The target was a NUDIX hydrolase from Bacillota.

Target sequence: MEKDSSYQLNQQGFRYKAAAIIIEQGTVAFMTNPDEDYYYPLGGAVQLGESSEAAVKHEVLEETGQAYKIDRLLFVHENFFKPDSGQLAGLNCHEISIYYLMTSKGHQFPSLSDDEAAE

Starting binder, a nanobody (VHH) numbered sequentially along its chain: QVQLQESGGGLVQAGGSLRLSCAASGSTSNIFLTGWYRQAPGKLRELVAAILSTGITLYADSVKGRFTISRDNAKNTVYLQMNSLKAEDTAVYYCNALVFGGEGLPVYWGQGTQVTVSS

Modelled complex:
């Protein structure tokens, strides 16, 4: 049974994510909202017992339909915010996100099923 | 909250050069990516070049080899050096920044600067 690496205590929450930077033919893949004033990197939550490398690979596969390899770790981002929705909605969230550069495949992104924009 | 101010646009003869500047103020330490876009009348806005906080750069195929994006961290300014300009480069050029803050990457835009390439 899969479970996110997260917890909450009173008004505080923690979550752990892995994010992917994918560059193809001079564009970068992101998810965006209809107003294009807000972007999300590809990726998602790291499950308990799952490595961040495994997490970023399966999230990218789910989101793009393609399996990508990791080129290298880019950076770790620590974020503090109060989400409006989801499991930690309304809590003071502390988030760790590991960003990986994925290896380019050398072709354009395929059509994706969700809201997304290339940069 | 980041404010962006473009400058450096103008009229230039084909084959000439211009250097655009995108000066950032406010909470600039959290900028993840700064991009240059352009929009000609009656056309969709298109990405020209972008630079990530890591220093990774990307370019549209139409400008590769002619345009160079760079960053001066001391001045919080991103530059677009445009060489060998062609009539088809005529457009309003906008910069944007994707910024860490909150659950995702809010995006901020500059006001635009006109570049006109005459033959």
């Amino acid at each position: 049974m899969e479970k996110d690496s997260s917890y909450q205590l009173n008004q505080q929450g923690f979550r752990y994510k892995a994010a992917a930077i994918i560059i193809e033919q001079g564009t970068v893949a992101f998810m965006t909202n209809p107003d294009e004033d807000y972007y999300y990197p590809l990726g998602g939550a790291v499950q308990l017992g799952e490595s961040s490398e495994a997490a970023v690979k399966h999230e990218v596969l789910e989101e793009t339909g393609q399996a990508y390899k990791i080129d290298r770790l880019l950076f770790v981002h620590e974020n503090f915010f109060k989400p409006d929705s989801g499991q930690l909605a309304g809590l003071n969230c502390h988030e760790i996100s590991i960003y990986y550069l994925m290896t380019s495949k050398g072709h354009q992104f395929p059509s994706l099923s969700d809201d997304e924009a290339a940069e | 909250q980041v404010q962006l101010q473009e400058s450096g646009g103008g009229l230039v003869q084909a084959g000439g050069s211009l250097r655009l500047s995108c000066a950032a103020s406010g909470s600039t330490s959290n900028i993840f990516l700064t991009g240059w876009y352009r929009q000609a009348p009656g056309k969709l806005r298109e990405l020209v070049a972008a630079i990530l906080s890591t220093g990774i750069t990307l370019y549209a195929d139409s400008v590769k080899g002619r345009f160079t994006i760079s960053r001066d961290n001391a001045k919080n300014t991103v530059y677009l050096q445009m060489n060998s300009l062609k009539a088809e480069d005529t457009a309003v050029y906008y910069c944007n920044a994707l910024v860490f803050g909150g659950e995702g990457l809010p995006v901020y835009w500059g006001q635009g600067t006109q570049v006109t390439v005459s033959s």

All structures and effects on binding described here were computed, so they are plausible predictions rather than measurements.

## Round 1: Position 105

It would seem that mutating the binder's Leu105 to Ile left predicted affinity far lower. Leu105, in the CDR3 loop, had rested against target Phe30, Tyr39 and Pro41, with a backbone-to-backbone hydrogen bond to Tyr39. Isoleucine is just as large but branches closer to the main chain. The mutant could not be placed reliably on the target, so there were no new contacts to explain the loss. The starting design remained the template.

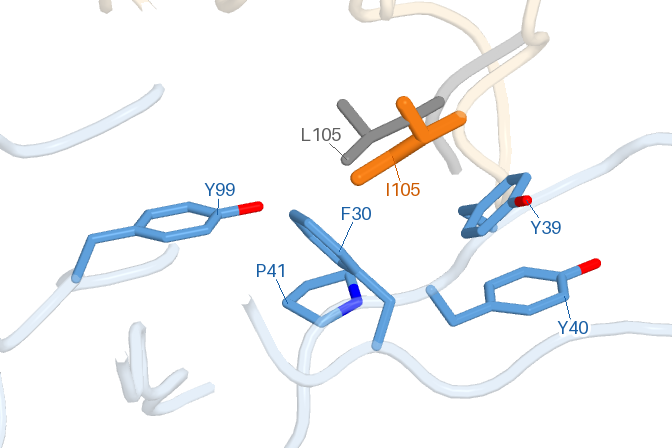
Leu105 to Ile, with the old side chain in gray, the new one in orange, and target Phe30, Tyr39, Tyr40, Pro41 and Tyr99 in blue. Each close-up shows one of several predicted models, with close polar atoms joined by dashes; the description keeps to bonds found in a majority of the models.

## Round 2: Positions 52, 98, 104 and 105

Together, Leu52 to Val, Leu98 to Tyr, Gly104 to Arg and Leu105 to Ile were predicted to strengthen binding. In CDR2, Leu52 had only grazed target Ile21, whereas Val52 met Phe75. In CDR3, Tyr98 kept target Phe30 and exchanged Tyr39 and Glu119 for Val28. Arg104 lay against target Tyr38, replacing the glycine's backbone hydrogen bond, and Ile105 preserved the leucine's contacts.

The binder shifted, and its framework residue Leu47 took over contact with target Gly26 from binder Leu58, adding a backbone hydrogen bond. No single mutation could be credited, but Ile105, so damaging alone, was evidently tolerated in this company. This design became the template.

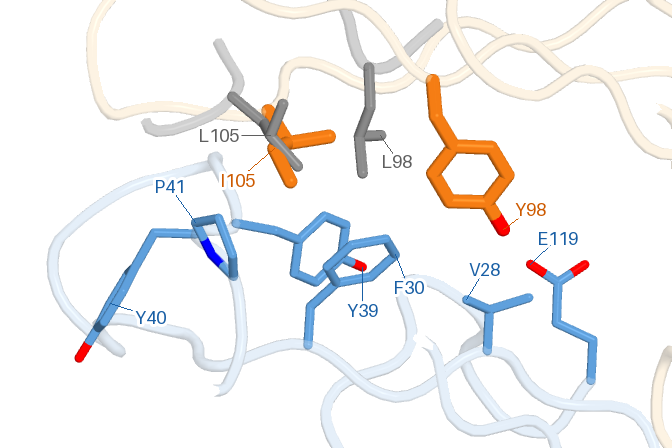
Leu105 to Ile and Leu98 to Tyr, with target Val28, Phe30, Tyr39, Pro41 and Glu119.

## Round 3: Positions 32, 98, 100 and 105

Adding Phe32 to Tyr, Tyr98 to Arg, Phe100 to Leu and Ile105 to Val was expected to make binding much weaker. In the template, Phe32 of CDR1 touched target Ile21, Phe30 and Phe75, while Phe100 of CDR3 sat against target Phe75, His77 and Tyr99. No dependable complex emerged for the mutant. Bringing a hydroxyl and a charge to this largely nonpolar surface, while shrinking other side chains, may have spoiled the packing.

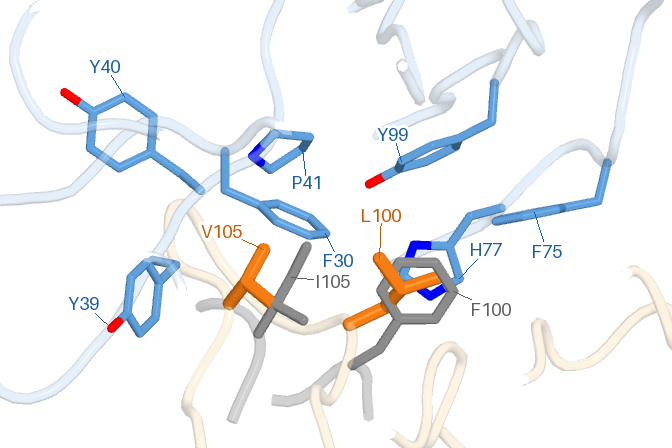
Ile105 to Val and Phe100 to Leu, with target Phe30, Tyr39, Pro41, Phe75, His77 and Tyr99.

## Round 4: Positions 103, 104 and 105

Glu103 to Tyr, Arg104 to Ile and Ile105 to Trp appeared to leave modelled affinity far lower. The binder's Glu103 had formed a salt bridge with target Arg15, which a neutral tyrosine cannot do. Tryptophan may also have been too bulky for the space beside target Phe30, Tyr39 and Pro41. Both ideas remained conjecture, since the mutant's placement was uncertain.

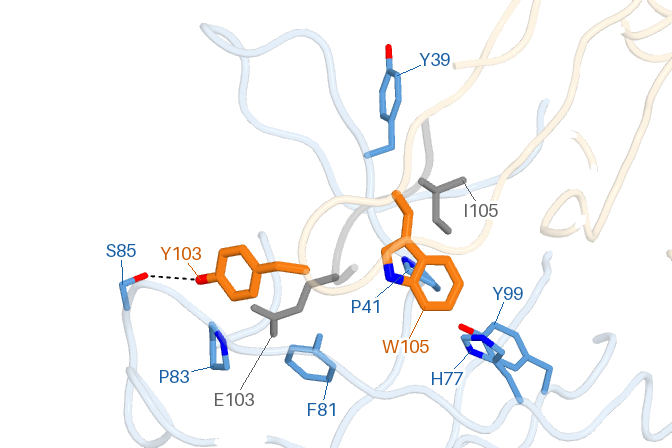
Ile105 to Trp and Glu103 to Tyr, with target Tyr39, Pro41, His77, Phe81 and Pro83.

## Round 5: Positions 56, 102, 103 and 107

The combination of Ile56 to Trp, Gly102 to Phe, Glu103 to Phe and Val107 to Leu was predicted to weaken binding greatly. Trp56 in CDR2 kept target Leu74 and also reached Arg72 and Leu101. Both new phenylalanines leaned on target Phe81, and Leu107 stayed on Tyr39. However, the salt bridge to target Arg15 disappeared, and the binder moved, breaking the hydrogen bond from its Leu47 to target Gly26. Extra hydrophobic contact apparently could not repay those polar losses.

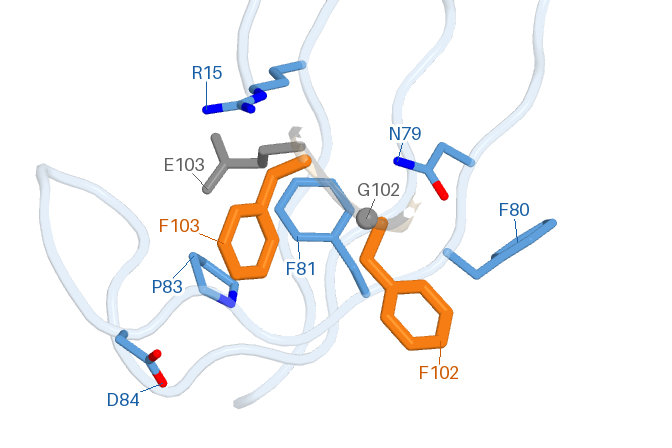
Glu103 to Phe and Gly102 to Phe, with target Arg15, Asn79, Phe81 and Pro83.

## Round 6: Position 53

Introducing Ser53 to Pro in CDR2 was expected to make binding weaker. The serine had no lasting contact, and the proline only brushed target Phe75. As the binder repositioned, its Val52 gained target Leu74, but its Phe32 left target Phe30, and its Ile105 and Val107 stopped packing against target Tyr39. Proline restricts the backbone, and here that may have favored one side of the interface at the other's expense.

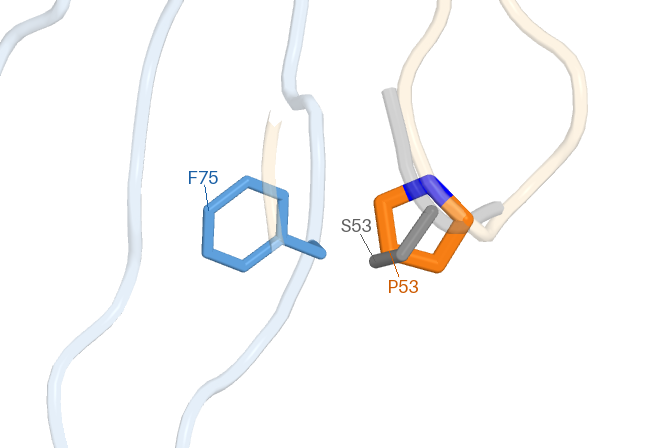
Ser53 to Pro, with target Phe75.

## Round 7: Positions 54, 98 and 100

It would seem that Thr54 to Ser, Tyr98 to Met and Phe100 to Met left predicted affinity much lower. Thr54 in CDR2 had only skimmed target Leu74 and Phe75, but the binder's rings at 98 and 100 had engaged aromatic target residues, including Phe30 and Tyr99 respectively. The mutant had no trustworthy bound structure. Flexible methionines were perhaps poor substitutes for flat, rigid rings.

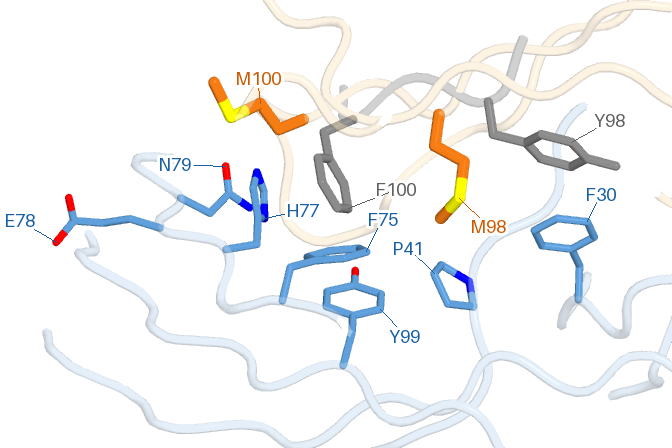
Phe100 to Met and Tyr98 to Met, with target Phe30, Phe75, His77 and Tyr99.

## Round 8: Positions 58, 103, 104 and 107

In the computational screen, Leu58 to Ile, Glu103 to Met, Arg104 to Gly and Val107 to Leu were predicted to weaken binding. In a shifted complex, Ile58 of CDR2 kept target Leu101 and added Ile23, while Leu107 held Tyr39. Met103 lay along target Phe81 and Pro83 but could not pair with Arg15, and Gly104 scarcely reached target Tyr38. Losing the salt bridge and the arginine's packing plausibly outweighed the gains.

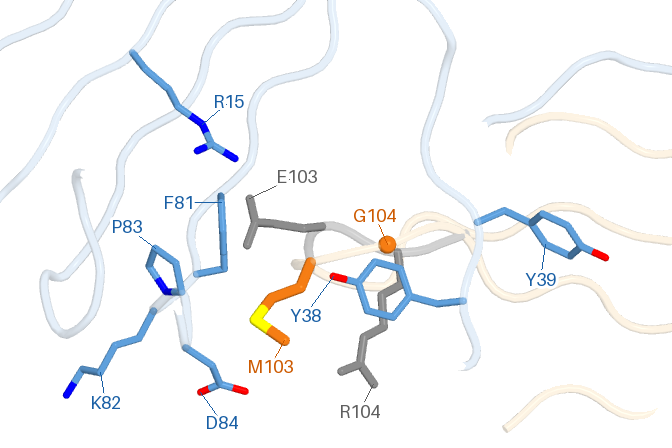
Glu103 to Met and Arg104 to Gly, with target Arg15, Tyr38, Tyr39, Phe81 and Pro83.

## Round 9: Positions 100, 104 and 105

Adding Phe100 to Trp, Arg104 to Leu and Ile105 to Leu was expected to make binding far weaker. Each new side chain retained its predecessor's partners, and Leu104 also reached target Tyr40. Yet the binder moved: its Glu46 met target Gly26, while its Phe32 and Tyr98 lost target Phe30 and Val28, respectively. The local contacts did not explain so large a drop, though the bigger ring at 100 may have displaced its neighbors.

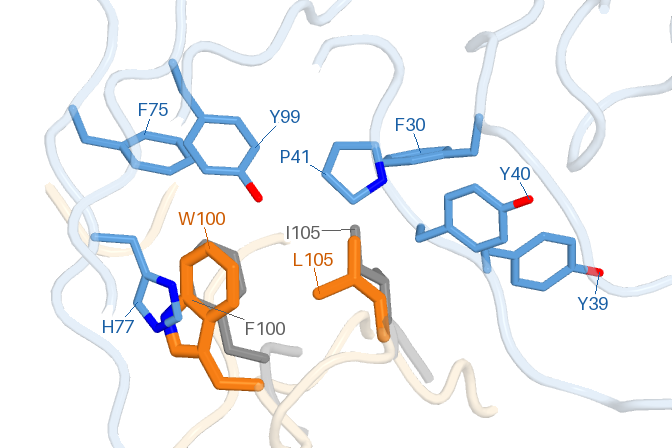
Ile105 to Leu and Phe100 to Trp, with target Phe30, Tyr39, Pro41, Phe75, His77 and Tyr99.

## Round 10: Position 100

Phe100 to Val alone appeared to leave computed affinity far lower. The phenylalanine had spanned target Phe75, His77 and Tyr99, and without it no convincing complex was found. A short, branched valine probably could not fill that aromatic site. This isolated mutation suggested that replacing Phe100 had also contributed to the losses in rounds 3, 7 and 9.

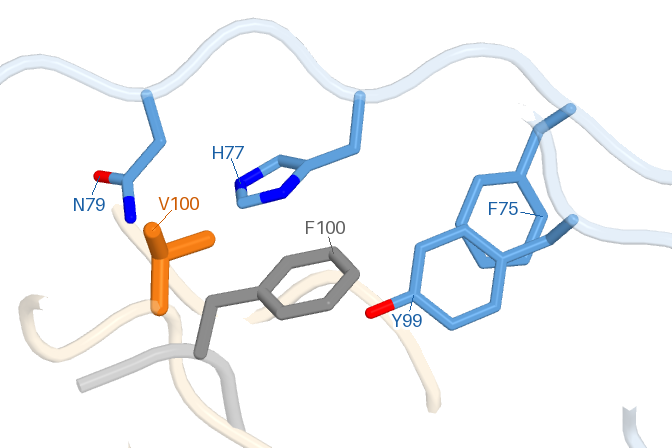
Phe100 to Val, with target Phe75, His77, Asn79 and Tyr99.

## Round 11: Positions 32, 98 and 100

Phe32 to Leu, Tyr98 to Thr and Phe100 to Tyr were jointly predicted to weaken binding sharply. The binder gave up rings that had touched target Phe30 and gained a hydroxyl at the site lined by target Phe75, His77 and Tyr99. Burying a hydroxyl without a partner is costly, but with the binding geometry unresolved, the tyrosine could not be singled out.

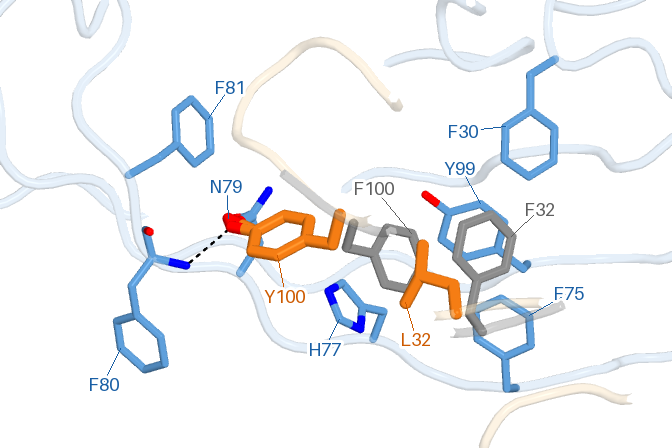
Phe100 to Tyr and Phe32 to Leu, with target Phe30, Phe75, His77 and Tyr99.

## Round 12: Position 105

Changing the binder's Ile105 to Gln was expected to make binding much weaker. Glutamine preserved the backbone hydrogen bond to target Tyr39 and the contact with Pro41, but no longer packed against Phe30 or Tyr39. The binder also shifted, drawing its Phe32 off target Phe30 and its Tyr98 off target Val28. A polar amide seemed ill suited to this hydrophobic patch, even with the backbone still paired.

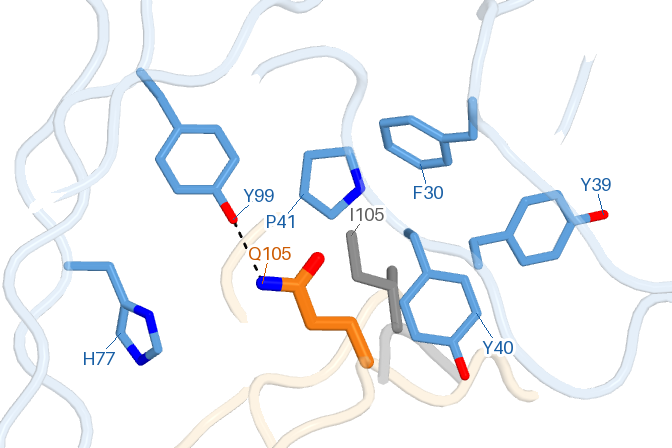
Ile105 to Gln, with target Phe30, Tyr39, Tyr40 and Pro41.

## Round 13: Position 101

It would seem that Gly101 to Lys in CDR3 left predicted affinity higher. Neither residue made a persistent contact with the target, and the only other change was that binder Val107 loosened from target Tyr39, so the contacts did not explain the gain. Replacing a flexible glycine may have steadied the loop. Lys101 joined the round 2 mutations in the template.

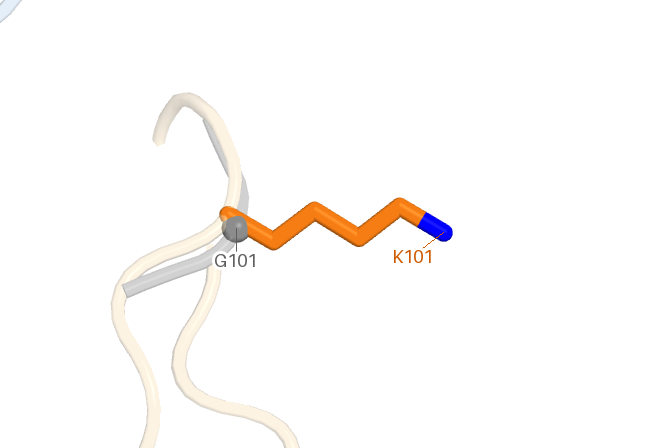
Gly101 to Lys, with no target residue near enough to be drawn.

## Round 14: Positions 53, 99 and 107

Together, Ser53 to Pro, Val99 to Ser and Val107 to Glu were predicted to strengthen binding. Pro53 now settled against target Phe75, and binder Val52 gained target Leu74, although binder Tyr98 lost target Val28. Binder position 99 had no stable contact before or after. Glu107 pressed on target Tyr39, which the valine had only grazed, but came near the like charge of target Glu119.

Proline had been unfavorable alone in round 6, so its effect may have depended on context, or the other mutations may have outweighed it. All three entered the template.

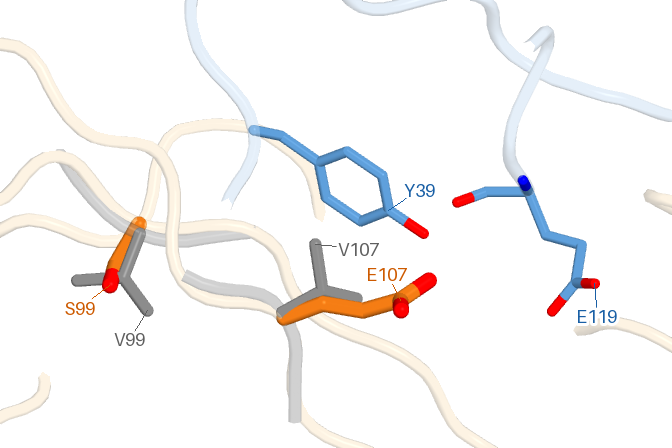
Val107 to Glu and Val99 to Ser, with target Tyr39 and Glu119.

## Round 15: Position 105

Introducing Ile105 to Met was expected to make binding weaker. Like isoleucine, methionine touched target Phe30, Tyr39, Tyr40 and Pro41 and kept the backbone hydrogen bond. The losses appeared in CDR1, where Phe32 parted from target Phe30 and Leu33 from target Val28. The shape of residue 105 thus seemed to influence how well another loop could pack.

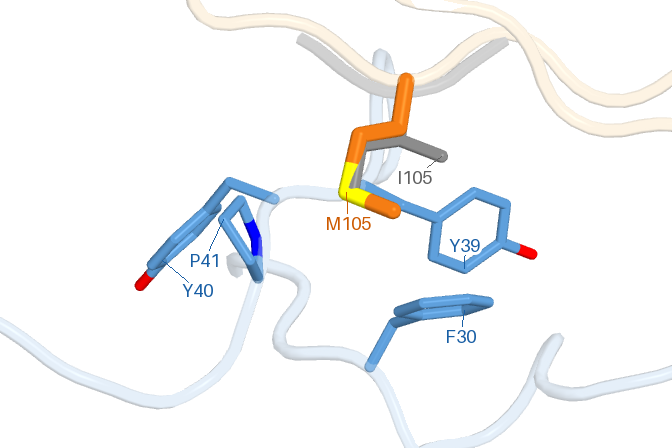
Ile105 to Met, with target Phe30, Tyr39, Tyr40 and Pro41.

## Round 16: Position 33

Leu33 to Ser in CDR1 appeared to leave modelled affinity lower. Leucine had covered target Val28, whereas the small, polar serine found no regular partner. Binder Val52 and Leu58 also lost target Leu74 and Leu101, respectively. Binder Glu107 moved away from target Glu119, but binder Glu103 approached target Glu95, trading one possible repulsion for another. Reduced hydrophobic packing was the likeliest cause.

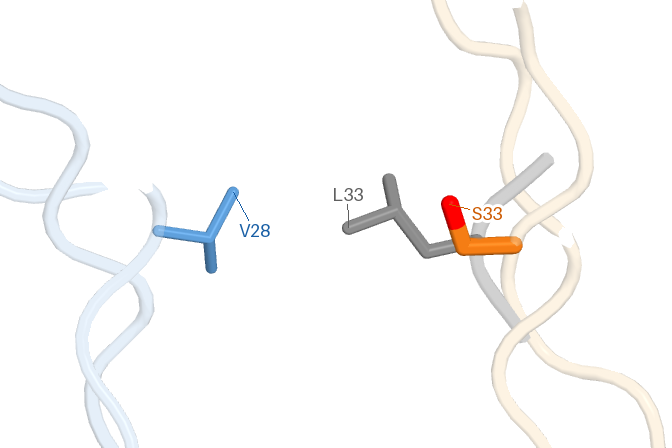
Leu33 to Ser, with target Val28.

## Round 17: Positions 57, 98, 100 and 104

In the screen, Thr57 to Ala, Tyr98 to Arg, Phe100 to Arg and Arg104 to Gly were predicted to weaken binding greatly. Arg100 formed a salt bridge with target Glu95 and a hydrogen bond to Tyr99, but abandoned Phe75. Arg98 kept target Phe30 while losing the tyrosine's packing and hydrogen bond with Glu119. Gly104 hardly touched target Tyr38, and Ala57 lost a faint contact with target Arg72.

The binder shifted too, loosening its Leu33 and Glu107 from the target. The new polar bonds apparently could not make up for so much lost packing.

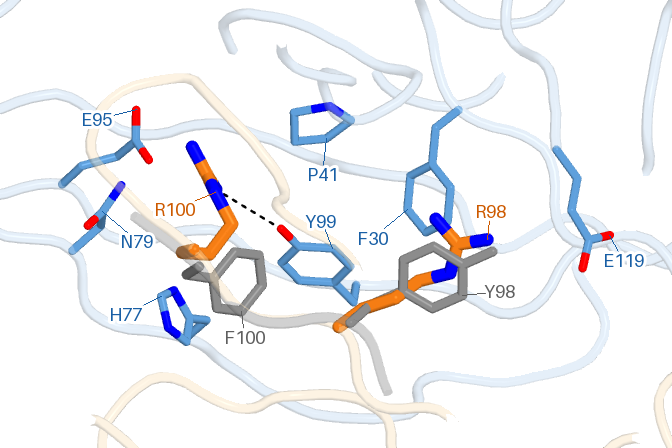
Phe100 to Arg and Tyr98 to Arg, with target Phe30, His77, Glu95, Tyr99 and Glu119.

## Round 18: Positions 98, 100, 103 and 105

Adding Tyr98 to Ile, Phe100 to His, Glu103 to Val and Ile105 to Leu was expected to make binding far weaker. Ile98 lost target Glu119, His100 hydrogen-bonded to target Tyr99 but left Phe75, and Val103 had no charge for target Arg15. Leu105 retained the isoleucine's contacts, yet CDR1 again withdrew from target Phe30 and Val28. Several losses probably added up.

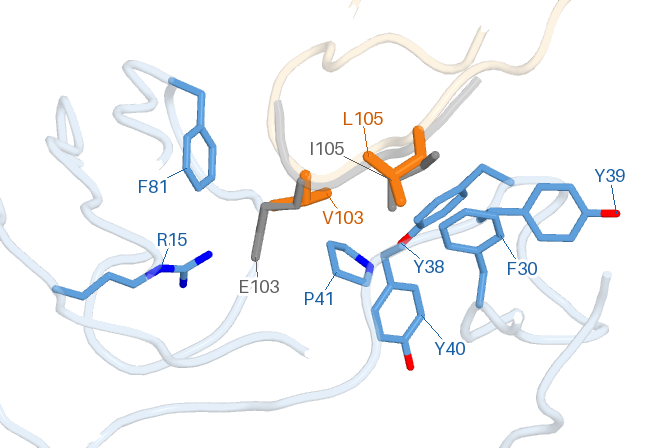
Ile105 to Leu and Glu103 to Val, with target Arg15, Phe30, Tyr39, Pro41 and Phe81.

## Round 19: Position 32

It would seem that Phe32 to Ile left predicted affinity lower. The binder's Phe32 had bridged target Phe30 and Phe75. Isoleucine kept Phe75 but exchanged Phe30 for His77 and Tyr99, the partners of binder Phe100, which in turn lost target Phe75 and met Pro41. The isoleucine seemingly intruded on its neighbor's site while leaving part of its own uncovered, and it was not kept.

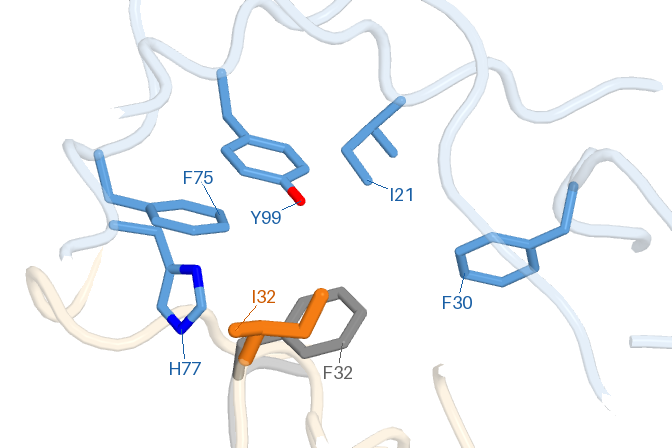
Phe32 to Ile, with target Ile21, Phe30, Phe75, His77 and Tyr99.

## What the predictions favored

The best design was the template from round 14, predicted to bind far better than the starting nanobody. It carried Leu52 to Val, Ser53 to Pro, Leu98 to Tyr, Val99 to Ser, Gly101 to Lys, Gly104 to Arg, Leu105 to Ile and Val107 to Glu.

Final binder sequence: QVQLQESGGGLVQAGGSLRLSCAASGSTSNIFLTGWYRQAPGKLRELVAAIVPTGITLYADSVKGRFTISRDNAKNTVYLQMNSLKAEDTAVYYCNAYSFKGERIPEYWGQGTQVTVSS

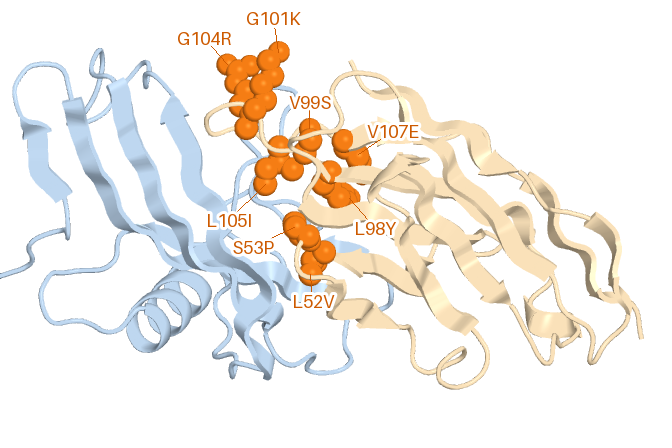
The whole final complex, with the target in pale blue, the binder in pale orange and the side chains that differ from the start as orange spheres.

The predictions favored closely fitted hydrophobic side chains over this target's aromatic surface. The clearest cases, supported by single mutations, were Phe100 against target Phe75, His77 and Tyr99, Phe32 between target Phe30 and Phe75, and Leu33 on target Val28. Position 105 needed a nonpolar side chain beside target Phe30, Tyr39 and Pro41, with leucine preferred in the starting design and isoleucine in the later templates.

Around that core, the best design kept Glu103 paired with target Arg15, Tyr98 on target Phe30 and Glu119, and Arg104 on target Tyr38, while Val52 and Pro53 covered target Phe75. Support for these choices came only from combined mutations. The backbone of binder Leu47, Gly102 and Ile105 added hydrogen bonds to target Gly26, Asn79 and Tyr39, respectively, and lysine was favored over glycine at binder position 101 despite making no lasting contact.

The predictions argued against replacing either core phenylalanine, putting polar residues at 33 or 105, or removing the charge at 103. They also disfavored added bulk or new polar bonds that came at the cost of existing contacts, especially the packing around target Phe30 and Phe75.